# Designing a minibinder for a bacterial nuclear transport factor 2 family protein

A surface that mixes greasy side chains, charges and exposed backbone poses a chemical problem: a binder must cover the nonpolar parts without leaving buried polar groups unpaired. This site, on a bacterial nuclear transport factor 2 family protein, presented all of these.

Target sequence: MGALSLTSRSHPAGAPPASEAYLAVVELLARYYDALYYGDVARPNRAFHPAATHEMVSGGELLQLDLAAYLPMVATRVSPVQRGDAYGFQLEAIEFAGPETALARWRSSLPGKRFVDFLALLKLDGEWRIAAKVFHYGVLDEVSTPVGGH

Starting binder, 91 residues: MSMKEVRKKFKKILDKHVKIFIEKLKKAKKSEYRKIYHEQQVLAHRELLRAGVLFGLKTSEENAEAGKILKEEYKKFVKKIKKEKEKFLKQ

The predicted pose of the binder on its target:
Amino acid sequence: MGALSLTSRSHPAGAPPASEAYLAVVELLARYYDALYYGDVARPNRAFHPAATHEMVSGGELLQLDLAAYLPMVATRVSPVQRGDAYGFQLEAIEFAGPETALARWRSSLPGKRFVDFLALLKLDGEWRIAAKVFHYGVLDEVSTPVGGH
Amino acid sequence: MSMKEVRKKFKKILDKHVKIFIEKLKKAKKSEYRKIYHEQQVLAHRELLRAGVLFGLKTSEENAEAGKILKEEYKKFVKKIKKEKEKFLKQ
């Protein structure tokens, strides 16, 4: 469960503190995780851009979901809080390419599975949002939870 | 900031949240424990992440080590409040 890279090479901001963009991204990713943890998709627009995609390779094939296909899976499965799972995620790295573009490496888990997400982030109209999620998971035991709703 | 200081600051934050959790439980009905239990985890975790950003660590090695420390201390915190929750439910 990797280390966090909390102060990546951010752009030299004029008046704002160096950490301001980083804090905004941390807040975005916390909102993303909270939606998954509680199974509360009433706020998907607060974390995801409407055009966001969720992608992985499954069995050698592309598995790709848009937001309309993804959100019902989160809403209808047993949520982590309902299962009694501990709250928590690991933010391993945030790399800023410019004042409106970043990539985050992010880890979380469900019973039997550990996930690594590469989250592409854009700042639009003053708000950071997830524009794409490309992810992978490893299986920890013989019994695992379904991937849907991650 | 040294990694010893990072760990000390994370411990201080988390010890504060343990105390807050215990005080909330003293005022709660048993039917309220799940919300309090899960919400305190959210609050503590978020405060740790914000503190990590504000440390202003400069190298990827420093940030990596701070992230490892955060994970270690948060895990101890979750164990502590789980024990406190169990004590509350047995009263």

All structures and binding effects were computed, not measured.

The starting binder engaged mainly through its second helix, which ran from the target's V81 and Y37, past Y87 and F89, to Y22 and L23. Y74 added contact from the third helix. Every change below was to the binder, made on the best design so far.

## Design 1: E39M, V42I, K71M

This variant's predicted binding fell far below the starting design's. In the second helix, E39 had grazed the target's Y38, and V42 had nestled against Y38 and Y87; third-helix K71 had no steady partner. No reliable complex emerged. Isoleucine may have crowded the tyrosines, but no change was tested alone.

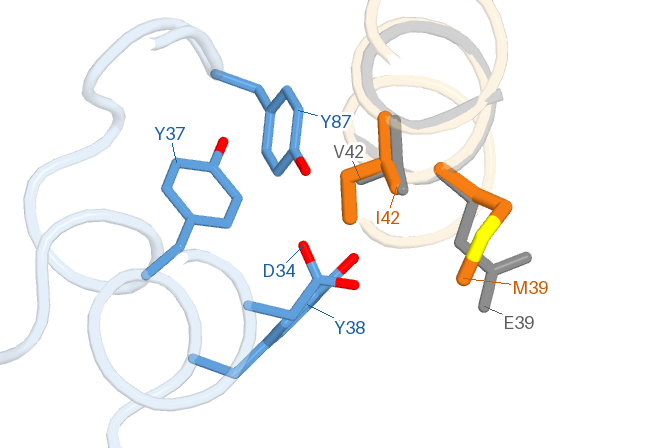
V42I and E39M on the earlier pose near target Y38 and Y87, with old side chains gray, new ones orange and target residues blue. Only one of the repeated predictions is pictured each time, with dashes for its possible hydrogen bonds; some don't hold up in repeat predictions, and the text doesn't count them.

## Design 2: N63T, A64P, K71M

This version was predicted to bind far less tightly than the start. M71 reached the target's Q90, while third-helix positions 63 and 64 remained unengaged. The binder shifted, losing links to target V81, A30 and E27. Proline, which lacks a backbone NH, may have distorted the helix.

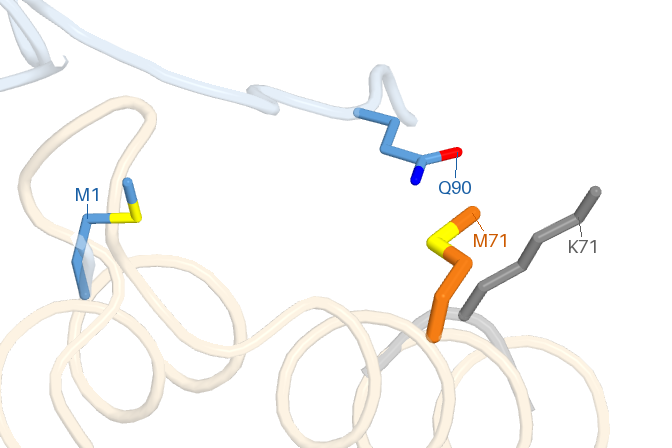
K71M with target M1 and Q90.

## Design 3: R50K, L70Y

These changes were expected to weaken binding. Second-helix K50 preserved arginine's contact with target L23 and its salt bridge to E27. Y70 added a hydrogen bond to the target's F89 backbone, though the binder's R46 left A30. The contacts did not clearly explain the decline.

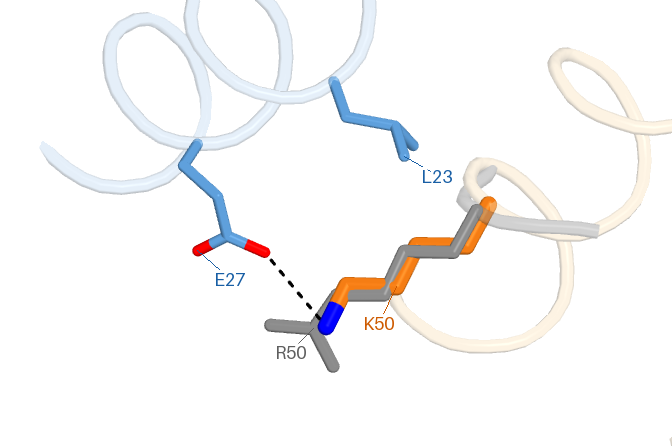
R50K with target L23 and E27.

## Design 4: E39D, V42M, K71L

Against the target, this variant performed far worse in the prediction than the start. It had no dependable pose. As in design 1, a larger residue replaced V42, suggesting limited room beside the target's Y38 and Y87.

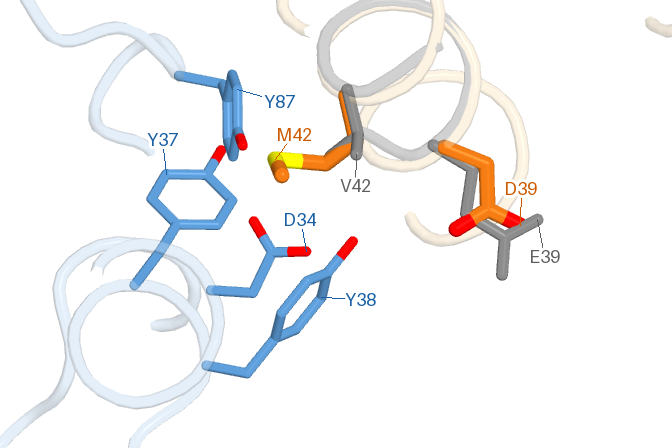
V42M and E39D on the earlier pose near target Y38 and Y87.

## Design 5: V53F, K58V, K68R

Modelled binding dropped far below that of the start, and the binder's placement became uncertain. V53 had rested against the target's Y22 and L23, where a phenyl ring may have been too bulky. Neither lysine had made steady contact.

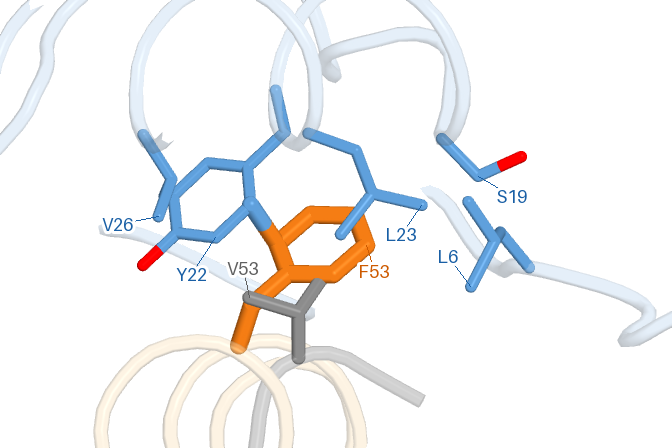
V53F with target Y22, L23 and V26.

## Design 6: H45F, N63T, Y74H

This variant was predicted to bind more tightly, and it became the best design so far. F45 gave up histidine's hydrogen bond to the target's F89 backbone but still covered Y87, G88 and F89. H74 stayed against Y87 without tyrosine's backbone hydrogen bond.

The pose shifted, and T63, offering both a hydroxyl and a methyl, hydrogen-bonded to target Y22 and lay against L91, E92 and A93. The binder's R34, S60 and A64 gained hydrogen bonds to Q82, E95 and E92, respectively. The broader interface plausibly explained the gain, though N63T had made no such contacts in design 2.

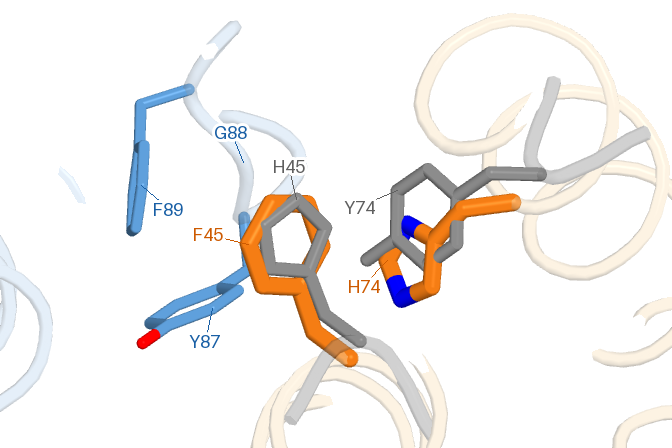
H45F and Y74H with target Y87, G88 and F89.

## Design 7: E39L, V42I, R46G

These changes were expected to weaken binding sharply relative to design 6. No credible pose remained. Besides enlarging V42, they removed R46's salt bridge to target D34 and its contact with A30, and put flexible glycine into a helix.

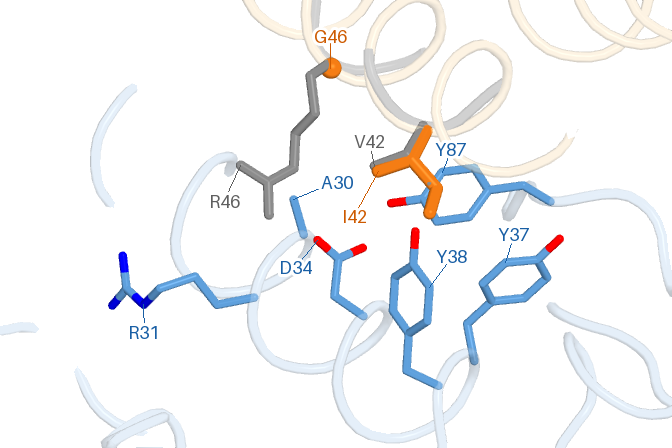
V42I and R46G on the earlier pose near target A30, D34, Y38 and Y87.

## Design 8: R34A, L49R

This variant fared far worse computationally than design 6, with no trustworthy complex. Alanine could not supply R34's hydrogen bonds to the target's V81 and Q82 backbone. Arginine brought charge to where L49 had covered nonpolar V26 and F89. Either could have been costly.

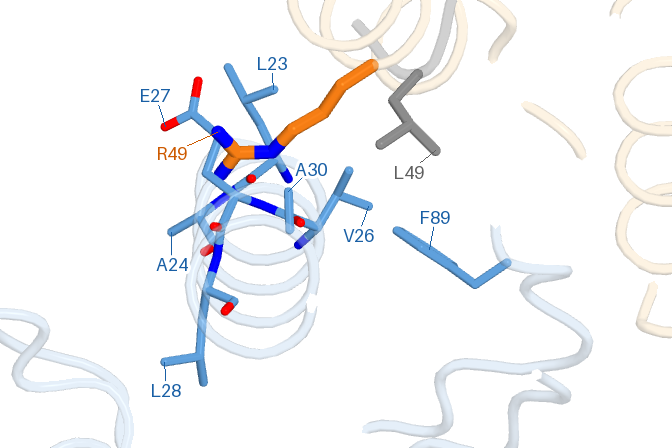
L49R on the earlier pose near target V26, E27 and F89.

## Design 9: S60A, A64L

Predicted binding fell well short of design 6, a large loss. Removing the hydroxyl of loop residue S60 ended its hydrogen bond to target E95. L64 still touched E92 but lost alanine's backbone-to-backbone hydrogen bond, perhaps because its bulk held the chains apart.

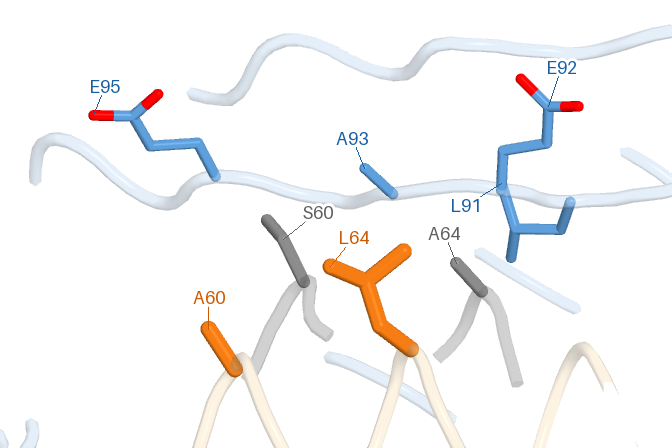
A64L and S60A with target E92 and E95.

## Design 10: E39D, K71M

This version was modelled as binding more tightly than design 6 and replaced it. The shorter D39 turned a glancing contact with target Y38 into a hydrogen bond. Uncharged M71 spread across G88, F89 and Q90, where lysine had met only Q90. Both changes had appeared in poorer designs, so their companions or the earlier pose probably mattered.

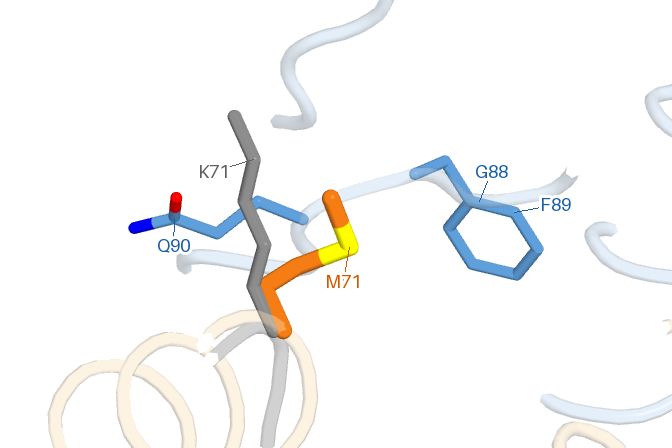
K71M with target G88, F89 and Q90.

## Design 11: F45G, R46H, T59N

These changes were expected to leave binding about level with design 10, which remained the best so far. G45 only brushed target Y87 and F89, and loop residue N59 skimmed Y22. H46 kept contact with A30 and hydrogen-bonded to D34 and Y87. The binder's M71 withdrew from G88 and F89, while L70 met F89. New contacts may have offset the missing ring.

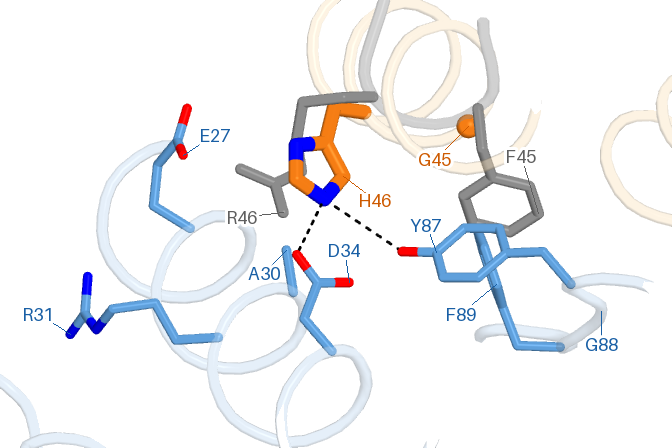
R46H and F45G with target A30, D34, Y87 and F89.

## Design 12: K58F, K75E

Against the target, this variant was predicted to do far worse than design 10, and its pose was unresolved. Loop residue K58 had hydrogen-bonded to target S19, which phenylalanine's side chain could not do. K75E reversed a third-helix charge that had no steady target partner.

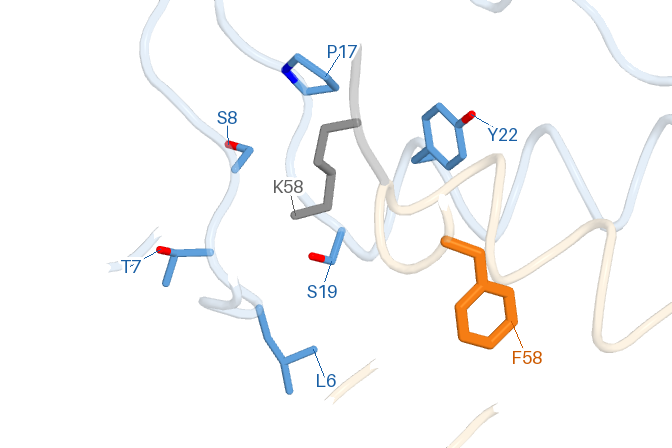
K58F on the earlier pose near target S19 and Y22.

## Design 13: K58F, M71Q, K85Y

This variant's computed binding surpassed design 10's, making it the best design so far. Position 58 traded target S19 for L91, a natural nonpolar partner for its ring. Q71 retained F89 and Q90, and Y85 made no steady contact. The binder's T59 and K68 gained contacts with Y22 and Q90, respectively, while S60 released E95.

Design 12 had shared both the parent and K58F, so either K75E had hurt there or the other changes helped here.

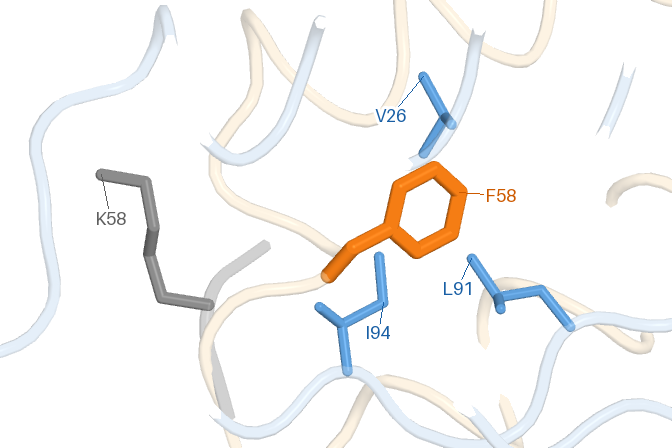
K58F with target V26, L91 and I94, the old binder laid onto the new pose.

## Design 14: R7N, F45M, T59I

This version was predicted to bind much less tightly than design 13. M45 kept target Y87 and F89 but lost G88. I59 stayed against Y22, and first-helix position 7 remained unengaged. Q71 gained a hydrogen bond to the F89 backbone, but K68 left Q90 and H74 lost a hydrogen bond it had by then formed to the Y87 backbone. Since glycine had been tolerated at 45, losing the ring was an incomplete explanation.

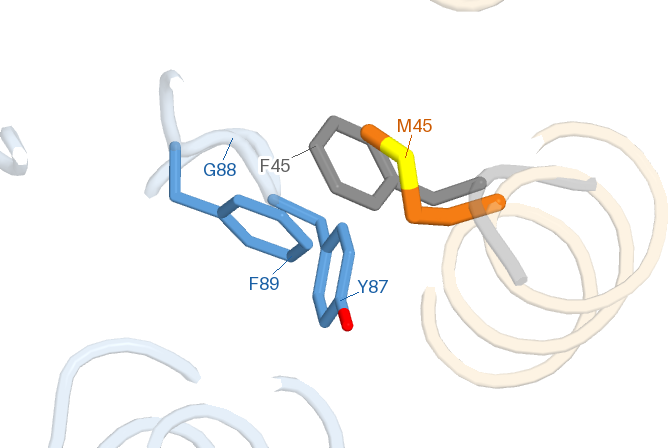
F45M with target Y87, G88 and F89.

## Design 15: F45H, V53I, F58N

These changes were expected to weaken binding relative to design 13. H45 regained its hydrogen bond to the target's F89 backbone but lost G88. I53 touched only V26, where valine had also reached Y22 and L23, and N58 abandoned L91. Although S60 recovered E95, the binder's R50, T59 and K68 lost packing contacts. The added hydrogen bonds apparently did not repay the lost coverage.

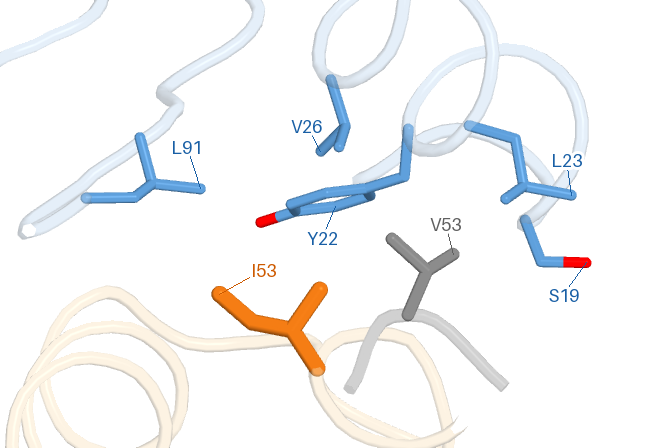
V53I with target Y22, L23, V26 and L91.

## Design 16: R46G, T63A

This variant performed far worse in the modelling than design 13, leaving no convincing pose. R46 had formed salt bridges with target E27 and D34, and T63 had lain along L91, E92 and A93. Both side chains were cut back together, so their separate costs were unknown.

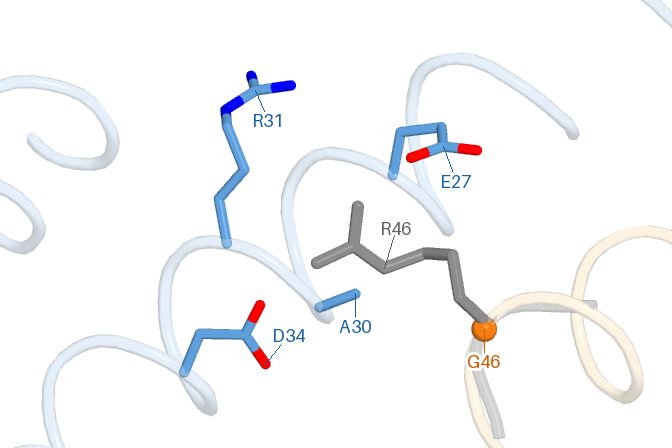
R46G on the earlier pose near target E27, A30 and D34.

## What the target asked of a binder

Design 13 was the best overall, with a confidently modelled interface and predicted binding far better than the start's. It carried E39D, H45F, K58F, N63T, K71Q, Y74H and K85Y.

Final sequence: MSMKEVRKKFKKILDKHVKIFIEKLKKAKKSEYRKIYHDQQVLAFRELLRAGVLFGLFTSEETAEAGKILQEEHKKFVKKIKKEYEKFLKQ

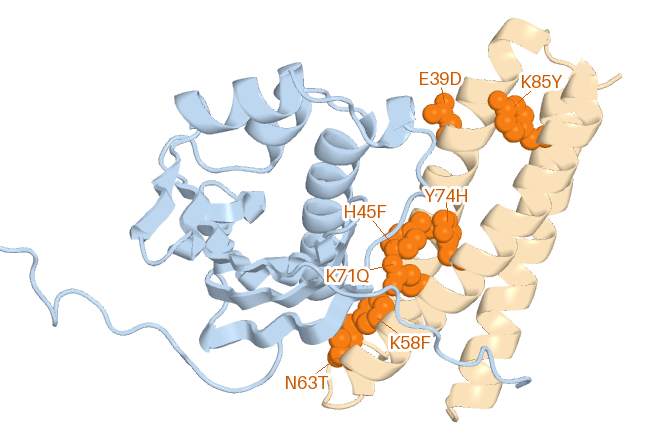
The final complex, with the target pale blue, the binder pale orange and side chains that differ from the start as orange spheres.

With the caution that changes always came in groups, the predictions favored nonpolar coverage supported by well-placed polar groups. On the binder's second helix, that meant compact valines at 42 and 53, leucine at 49 against target V26 and F89, and phenylalanine at 45, though glycine was tolerated there in one combination. Arginines at 46 and 50 met the target's acidic E27 and D34, with histidine a possible substitute at 46. R34, H38, D39 and Q41 supplied hydrogen bonds.

Beyond that helix, the predictions favored F58 against target L91, threonine at 63 and small alanine at 64 along L91 to A93, uncharged methionine or glutamine at 71 beside F89 and Q90, and H74 against Y87. They argued against combinations that enlarged 42 or 53, placed charge at 49, stripped 46 to glycine, or put proline or leucine at 64.